Q: The target is a HigA family addiction module antitoxin from Cyanophyceae: MTKTTRTFTPDWVSSPGDAIADLLEERDWTQAQLAERLGYTTKHISQLINGKAPINEETALKLERVMGSTAAFWLRYEAQYRAALALKEEENRLKEWTSWLDQLPVKDLMNQGVIPKCRLIAKNKPGLVKKLLQFFGVASPEDWQNYYAGMEVAFRRTREEQLNMKLK

The starting minibinder is: MSMKERLEMLKESVEKVIENYEKGDEEAKKLVKQYPPVAPHTIFKGIEAAEESSGEEAEELEELVEELSDLLDKLFEYAKEQ

Structure prediction before any mutation:
Amino acid sequence: MTKTTRTFTPDWVSSPGDAIADLLEERDWTQAQLAERLGYTTKHISQLINGKAPINEETALKLERVMGSTAAFWLRYEAQYRAALALKEEENRLKEWTSWLDQLPVKDLMNQGVIPKCRLIAKNKPGLVKKLLQFFGVASPEDWQNYYAGMEVAFRRTREEQLNMKLK
Amino acid sequence: MSMKERLEMLKESVEKVIENYEKGDEEAKKLVKQYPPVAPHTIFKGIEAAEESSGEEAEELEELVEELSDLLDKLFEYAKEQ
């Protein structure tokens, strides 16, 4: 097996711009030559290659005609790359939120099947944060705090109304 | 897991926390503060499920919701004591 794809590199979900750069090298084209072929400026090609400009539908169709692969491939590649970047940032954010678990009955929630049973070690905590956010249907612990305050107020108001009815 | 089963599991958990708190268990003191932010979510889901059902199922869900609501009232009082 030759040195293969970038499946194990730090950028294994490499950018579409990296793929464009690889095709330029393979074909012995300059960025200026690609710009001319696509009807873009050299600056715009540099921005595509460096990930500063997105691959939109028009660009994807032009890449299909000039460099190959389908326009659908280029658009899917762009979407996968942007999703990978977002997931990496989310991973970091979830790690920052692990102290939120100290405010919740995590072991009981595991026993109730709300979240997966696992050891409460640093490796597992970001995943538990995500599962709890999904359970509550909120985007962050701060949003949870706002959600809980509203739910607690509503519950207490309902209970006070019920108690007042009994006393009357 | 059905809503009935989820409400039953929450009820059992809260009953145990209340029982242990009343015995002076230190871990229960933490749990008494941790459940008030969590339990209303499930209780309101139970109310919604009861409204979407009928007959015996609705009556069972309503009874569980009422029992949980009573338990949660007690948790709020215990949490305030601390």
């Amino acid at each position: 097996m030759t040195k293969t794809t970038r499946t194990f590199t730090p950028d294994w979900v490499s950018s579409p711009g990296d793929a464009i750069a690889d095709l330029l090298e393979e074909r012995d084209w300059t960025q200026a030559q690609l710009a001319e072929r696509l009807g873009y400026t050299t600056k715009h090609i540099s921005q595509l290659i460096n990930g500063k400009a997105p691959i939109n539908e028009e660009t994807a169709l032009k890449l299909e005609r000039v460099m190959g692969s389908t326009a659908a491939f280029w658009l899917r590649y762009e979407a996968q790359y942007r999703a990978a970047l977002a997931l990496k940032e989310e991973e970091n954010r979830l790690k920052e939120w692990t102290s939120w678990l100290d405010q919740l009955p995590v072991k009981d929630l595991m026993n109730q099947g709300v979240i997966p049973k696992c050891r409460l070690i640093a490796k597992n905590k970001p995943g538990l944060v995500k599962k709890l956010l999904q359970f509550f249907g909120v985007a962050s612990p701060e949003d949870w705090q706002n959600y809980y305050a509203g739910m607690e107020v509503a519950f207490r108001r309902t209970r006070e109304e019920q108690l007042n009815m009994k006393l009357k | 897991m059905s809503m009935k089963e989820r409400l039953e599991m929450l009820k059992e958990s809260v009953e145990k926390v209340i029982e242990n708190y009343e015995k002076g268990d230190e871990e229960a003191k933490k749990l008494v503060k941790q459940y008030p932010p969590v339990a209303p979510h499930t209780i309101f889901k139970g109310i919604e499920a009861a409204e979407e059902s009928s007959g015996e199922e609705a009556e069972e869900l309503e009874e569980l919701v009422e029992e949980l609501s009573d338990l949660l009232d007690k948790l709020f009082e215990y949490a305030k004591e601390q």

A: All structures and outcomes here are computed predictions, and none has been confirmed by experiment.

Q: What happens on changing the binder's aspartate 73 to glutamine?

A: The mutant is predicted to bind more weakly. Asp73, on the third helix, forms a salt bridge with the target's Arg159. Neutral glutamine loses it and only grazes the target's Phe155, suggesting that the charge matters. The starting design remains the incumbent.

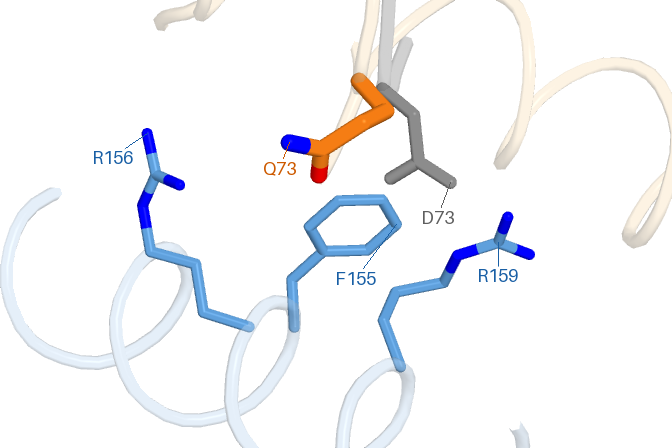
Aspartate 73 to glutamine near Phe155, Arg156 and Arg159, with the old side chain gray, the new one orange and target residues blue. Here and below, any dashes link polar atoms that lie close in one sampled model; the text counts only contacts that most of the models share.

Q: How about glutamine 34 to tyrosine with aspartate 70 to glutamate?

A: The pair is predicted to weaken binding sharply, leaving no reliable pose. Gln34, on the second helix, hydrogen-bonds to the target's backbone at Asp102 and Leu104, while Asp70 pairs with its Arg159. Tyrosine may be unable to replace those hydrogen bonds, but neither substitution is isolated.

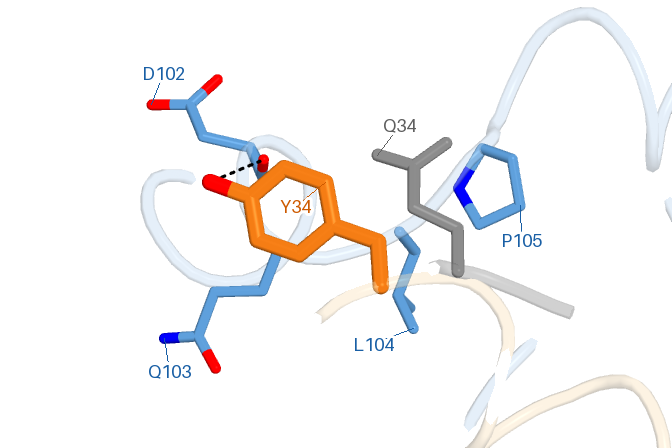
Glutamine 34 to tyrosine beside the target's Asp102, Gln103, Leu104 and Pro105.

Q: And leucine 72 to valine with phenylalanine 76 to tryptophan?

A: This mutant underperforms in silico. Position 72 still touches the target's Phe155, and position 76 its Glu152, Phe155 and Arg156. Elsewhere, the binder's His41 gains the target's Met151, but Val38 loses Phe136 and Glu66 loses Arg159. The contacts give no clear cause.

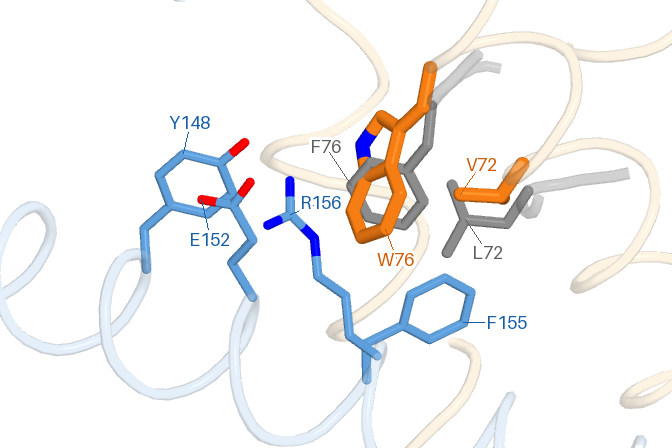
Phenylalanine 76 to tryptophan and leucine 72 to valine near the target's Glu152, Phe155 and Arg156.

Q: What about glutamine 34 to lysine with serine 69 to alanine?

A: Together they are predicted to destabilize the complex greatly, and its arrangement becomes uncertain. Ser69 lies against the target's Phe155 and Arg159 in the incumbent. A second large drop involving Gln34 suggests that its amide suits the target's backbone, though again another substitution accompanies it.

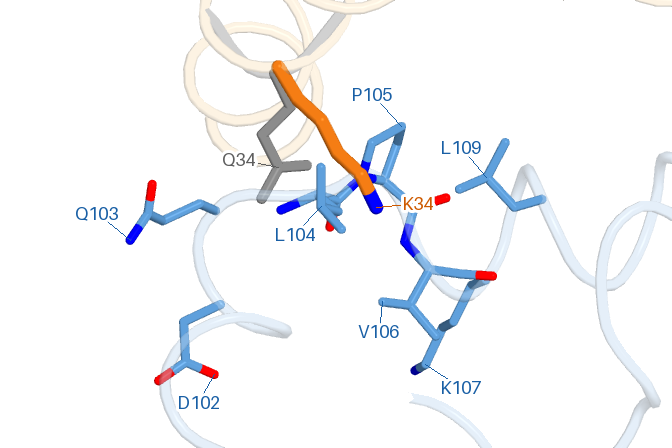
Glutamine 34 to lysine, overlaid on the incumbent's pose, beside the target's Asp102, Leu104 and Pro105.

Q: Suppose we combine serine 13 to threonine, phenylalanine 44 to serine and aspartate 73 to glycine?

A: The mutant is predicted to bind far more weakly, with no dependable placement. Ser13 normally hydrogen-bonds to the target's Gln112, and Phe44 covers its Met151, Ala154 and Phe155. Removing both that hydrophobic ring and the charge of Asp73 is plausibly costly, but the effects cannot be separated.

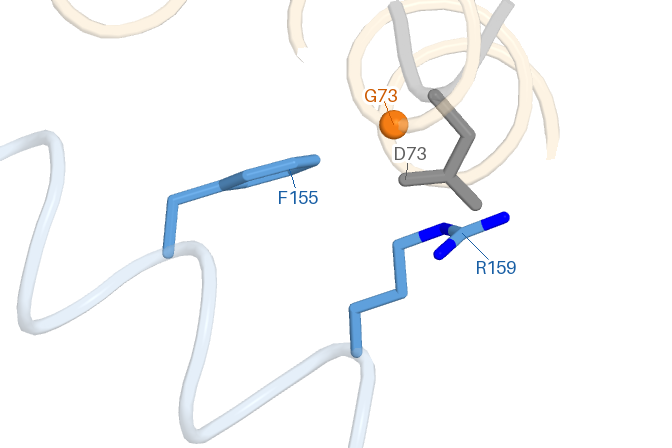
Aspartate 73 to glycine near the target's Phe155 and Arg159.

Q: What does aspartate 73 to glutamate do?

A: Predicted binding is essentially unchanged, so the incumbent stays. Glutamate keeps the salt bridge to the target's Arg159 and also reaches its Phe155. Since similarly sized glutamine underperforms, charge appears to matter more than length here.

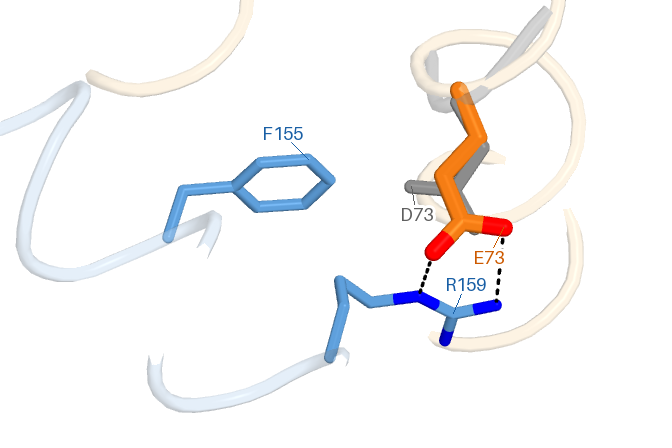
Aspartate 73 to glutamate beside the target's Phe155 and Arg159.

Q: And leucine 10 to tyrosine with lysine 30 to glutamate?

A: The mutant underperforms severely in silico and has no trustworthy pose. Leu10 only brushes the target's Gln112, and Lys30 its Asp102, so lost contacts explain little. Tyrosine might disturb the binder's fold, or glutamate might repel Asp102.

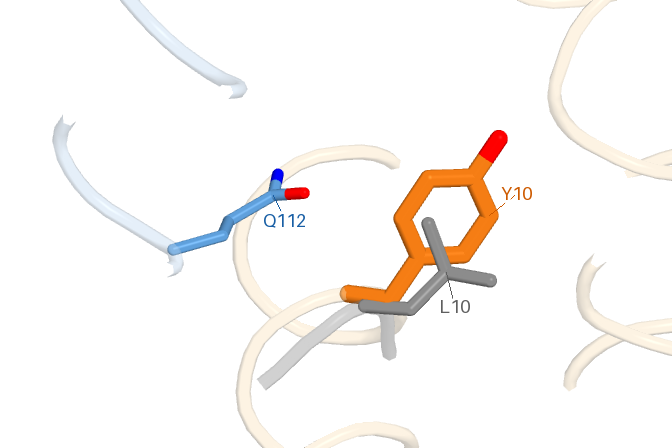
Leucine 10 to tyrosine near the target's Gln112.

Q: How does tyrosine 35 to asparagine fare?

A: It is predicted to weaken binding drastically, and the model cannot place the binder with confidence. Tyr35 rests on the target's Pro105 and Asp108 and hydrogen-bonds to its Asp108 and Gln112. Asparagine probably lacks the reach and flat surface to do the same.

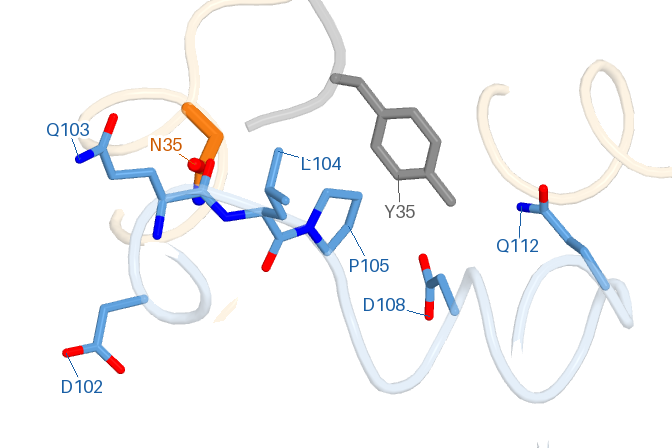
Tyrosine 35 to asparagine, overlaid on the incumbent's pose, near the target's Pro105, Asp108 and Gln112.

Q: And tyrosine 35 to tryptophan?

A: This mutant is predicted to bind more tightly and becomes the incumbent. Trp35 keeps the packing on the target's Pro105 and Asp108 and the hydrogen bond to Asp108, and extends to Leu109. The added hydrophobic contact seems to outweigh losing the hydrogen bond to Gln112 and, elsewhere, the salt bridge from the binder's Glu66 to the target's Arg159.

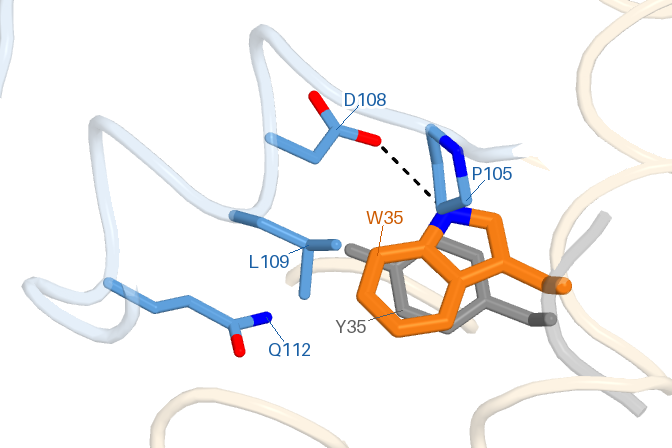
Tyrosine 35 to tryptophan among the target's Pro105, Asp108, Leu109 and Gln112.

Q: What about proline 36 to phenylalanine, proline 37 to glutamate and aspartate 73 to glycine?

A: The combination is predicted to destabilize the complex severely, leaving the pose unresolved. In the incumbent, Pro36 skims the target's Tyr148, Pro37 sits against its Trp144 and Tyr148, and Asp73 pairs with its Arg156 and Arg159. A charge facing aromatic rings and the missing salt bridges could both contribute.

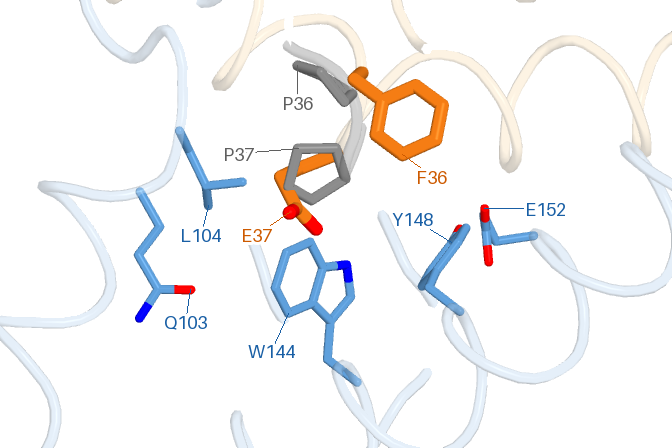
Proline 37 to glutamate and proline 36 to phenylalanine near the target's Trp144 and Tyr148.

Q: What does glutamate 66 to methionine do?

A: It makes little difference in silico and is not kept. A salt bridge to the target's Lys166 gives way to packing on its Gln162, so this charge seems dispensable.

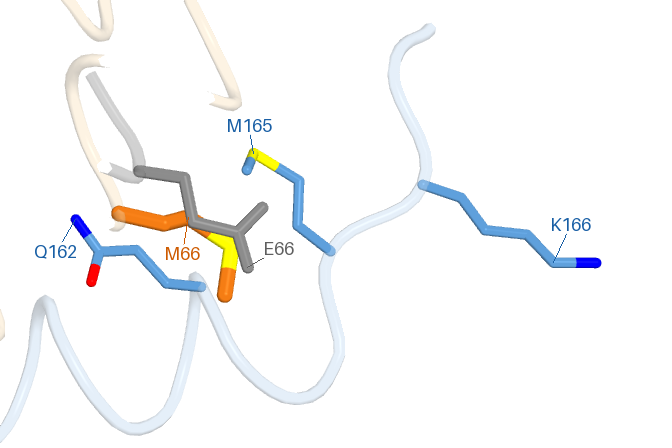
Glutamate 66 to methionine near the target's Gln162, Met165 and Lys166.

Q: And glutamate 66 to methionine together with phenylalanine 76 to tyrosine?

A: Predicted binding again holds level, and the incumbent stands. Met66 trades the salt bridge for packing on the target's Gln162 and Lys166. Tyr76 keeps the target's Glu152 and Phe155 but no longer lies against its Arg156.

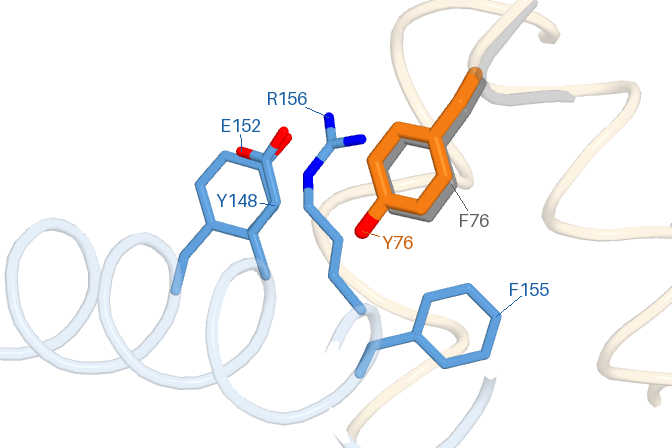
Phenylalanine 76 to tyrosine near the target's Glu152, Phe155 and Arg156.

Q: How about proline 36 to threonine, leucine 72 to isoleucine and phenylalanine 76 to tyrosine?

A: The mutant outperforms the incumbent in silico and replaces it. Thr36 hydrogen-bonds to the target's Tyr148, which proline only skims. Ile72 keeps the target's Phe155, and Tyr76 keeps Glu152 and Phe155 but leaves Arg156. The binder's Val38 shifts from the target's Phe136 to Leu109 and Phe135, its Lys80 pairs with Glu152, and its Leu31 leaves Pro105. The new hydrogen bond may help, but no substitution can take sole credit.

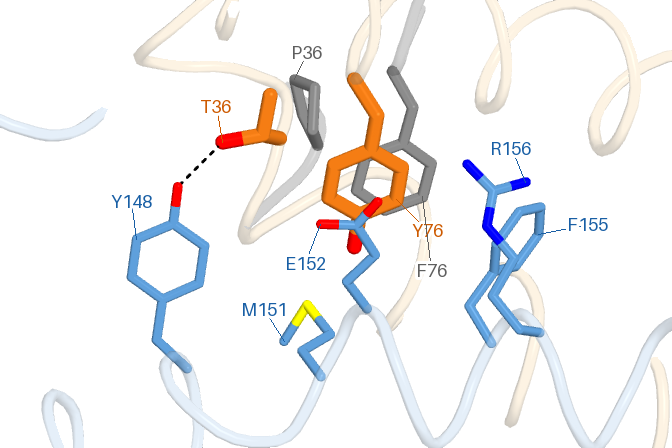
Phenylalanine 76 to tyrosine and proline 36 to threonine near the target's Tyr148, Glu152 and Phe155.

Q: What follows from methionine 1 to tyrosine with serine 69 to tyrosine?

A: The predicted stability of the complex hardly moves, and neither is kept. Tyr1 packs on the target's Gln112, which methionine merely grazes. Tyr69 still meets the target's Phe155 and Arg159, but the backbone hydrogen bond to Arg159 disappears. The extra bulk seems tolerated without net benefit.

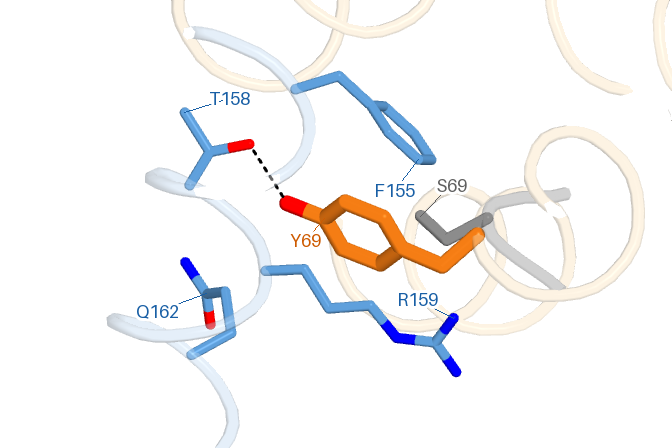
Serine 69 to tyrosine beside the target's Phe155, Thr158, Arg159 and Gln162.

Q: And proline 40 to leucine with threonine 42 to isoleucine?

A: The pair is predicted to strengthen binding, giving a new incumbent. Pro40 touches only the target's Met151, whereas Leu40 also reaches Tyr148, Glu152 and Phe155. Ile42 settles against the target's Phe135, which threonine scarcely meets. The binder's Tyr76 leaves Phe155 and hydrogen-bonds to the target's Arg156, while Thr36 and Met9 lose their hydrogen bonds to the target. Fuller coverage of a hydrophobic surface likely explains the gain, though each substitution's share is unknown.

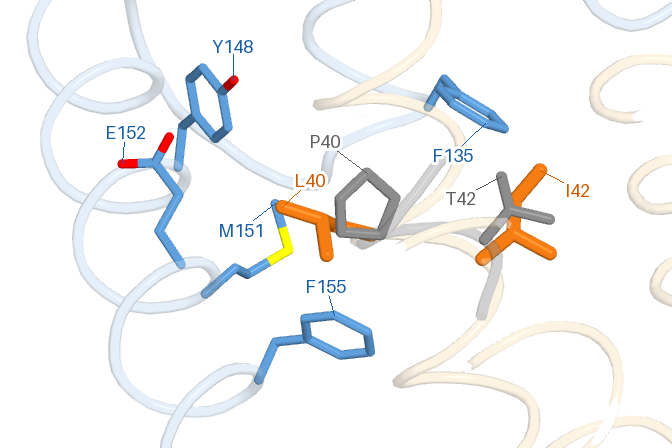
Proline 40 to leucine and threonine 42 to isoleucine near the target's Phe135, Tyr148, Met151 and Phe155.

Q: What about leucine 40 to arginine with glutamate 66 to aspartate?

A: The mutant is predicted to bind more weakly. Arg40 retains the target's Tyr148, Met151 and Phe155 but loses Glu152, and the binder's Phe44 comes away from Met151 and Phe155. Asp66 loses only a marginal contact with the target's Lys166, so a charge in the hydrophobic patch is the likelier cause.

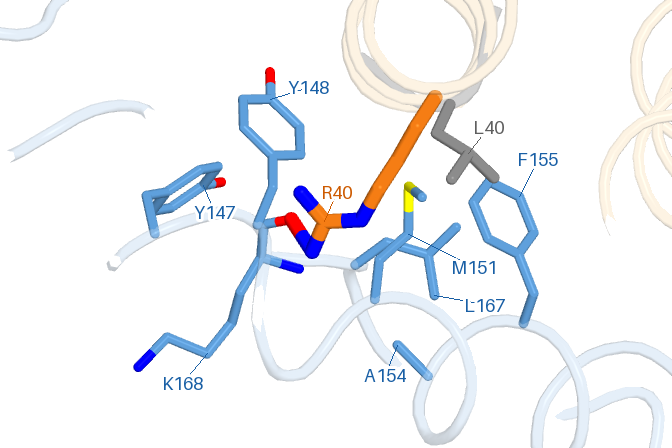
Leucine 40 to arginine near the target's Tyr148, Met151 and Phe155.

Q: How does valine 38 to leucine fare?

A: It underperforms in silico. Leucine keeps the target's Pro105, Leu109 and Phe135 and adds Phe136. However, the binder's Trp35 loses Leu109, its Thr36 loses Tyr148, and its Tyr76 loses the hydrogen bond to Arg156. The larger side chain may push its neighbors out of place.

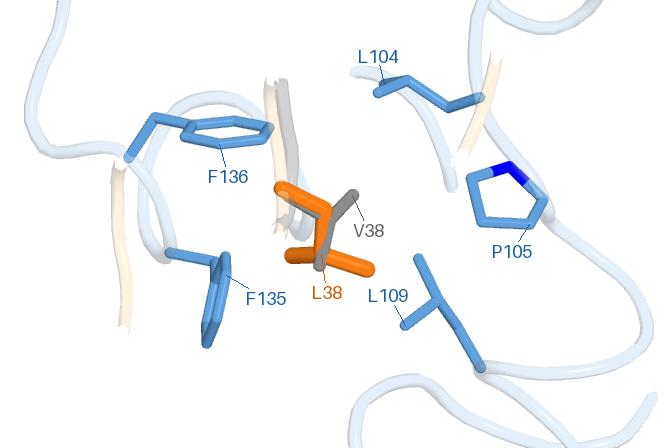
Valine 38 to leucine among the target's Pro105, Leu109, Phe135 and Phe136.

Q: And methionine 9 to aspartate, isoleucine 43 to lysine and aspartate 70 to proline?

A: Predicted binding stays about the same, so these are not kept. Asp9 still packs on the target's Gln112 and adds a backbone hydrogen bond. Lys43 loses a faint contact with the target's Phe155, and Pro70 loses the salt bridge to its Arg159. The binder's Glu77 picks up that arginine, which may compensate.

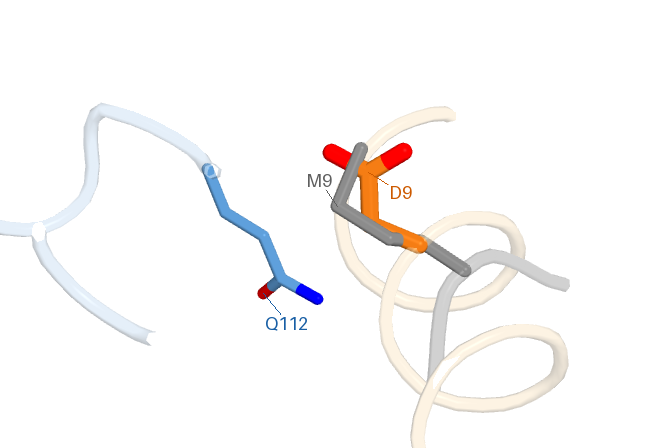
Methionine 9 to aspartate beside the target's Gln112.

Q: Which design comes out best?

A: The incumbent, carrying Trp35, Thr36, Leu40, Ile42, Ile72 and Tyr76, is predicted to bind far more tightly than the starting design, with a confidently modelled interface: MSMKERLEMLKESVEKVIENYEKGDEEAKKLVKQWTPVALHIIFKGIEAAEESSGEEAEELEELVEELSDLIDKLYEYAKEQ

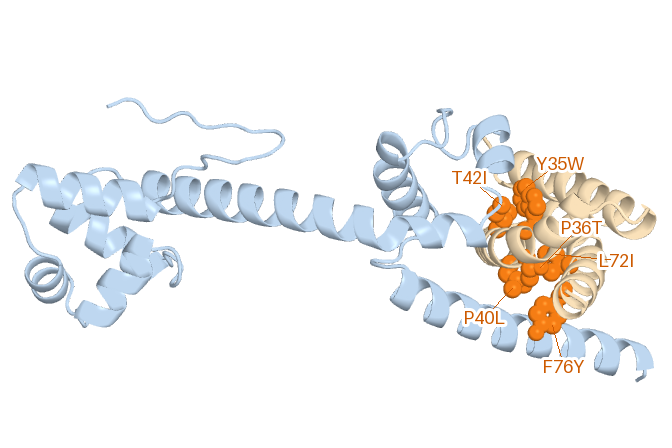
The final complex, with the target pale blue, the binder pale orange and side chains that differ from the start as orange spheres.

Q: What does this target want from a binder?

A: The predictions favor a well-fitted, largely hydrophobic second helix. Position 35 suits a large aromatic, with tryptophan the best of those tried, over the target's Pro105, Asp108 and Leu109. Position 38 prefers compact valine to leucine. Leu40 and Ile42, favored as a pair, join Phe44 in covering the target's Phe135, Met151 and Phe155, while Pro37 meets its Trp144 and Tyr148.

Polar contacts complete the modelled interface. The binder's Gln34 hydrogen-bonds to the target's backbone at Asp102 and Leu104, and its His41 to the Phe135 backbone and Tyr147, although His41 is never varied. On the third helix, position 73 favors aspartate or glutamate opposite the target's Arg159, with Ile72 against its Phe155 and Tyr76 against its Arg156. Positions 66, 69 and 70 appear more permissive.

The predictions argue against a small polar residue at 35, extra bulk at 38 and a neutral residue at 73. Less certainly, because these substitutions come in combinations, they also discourage replacing Gln34 or Phe44 and placing a charge at 37 or 40.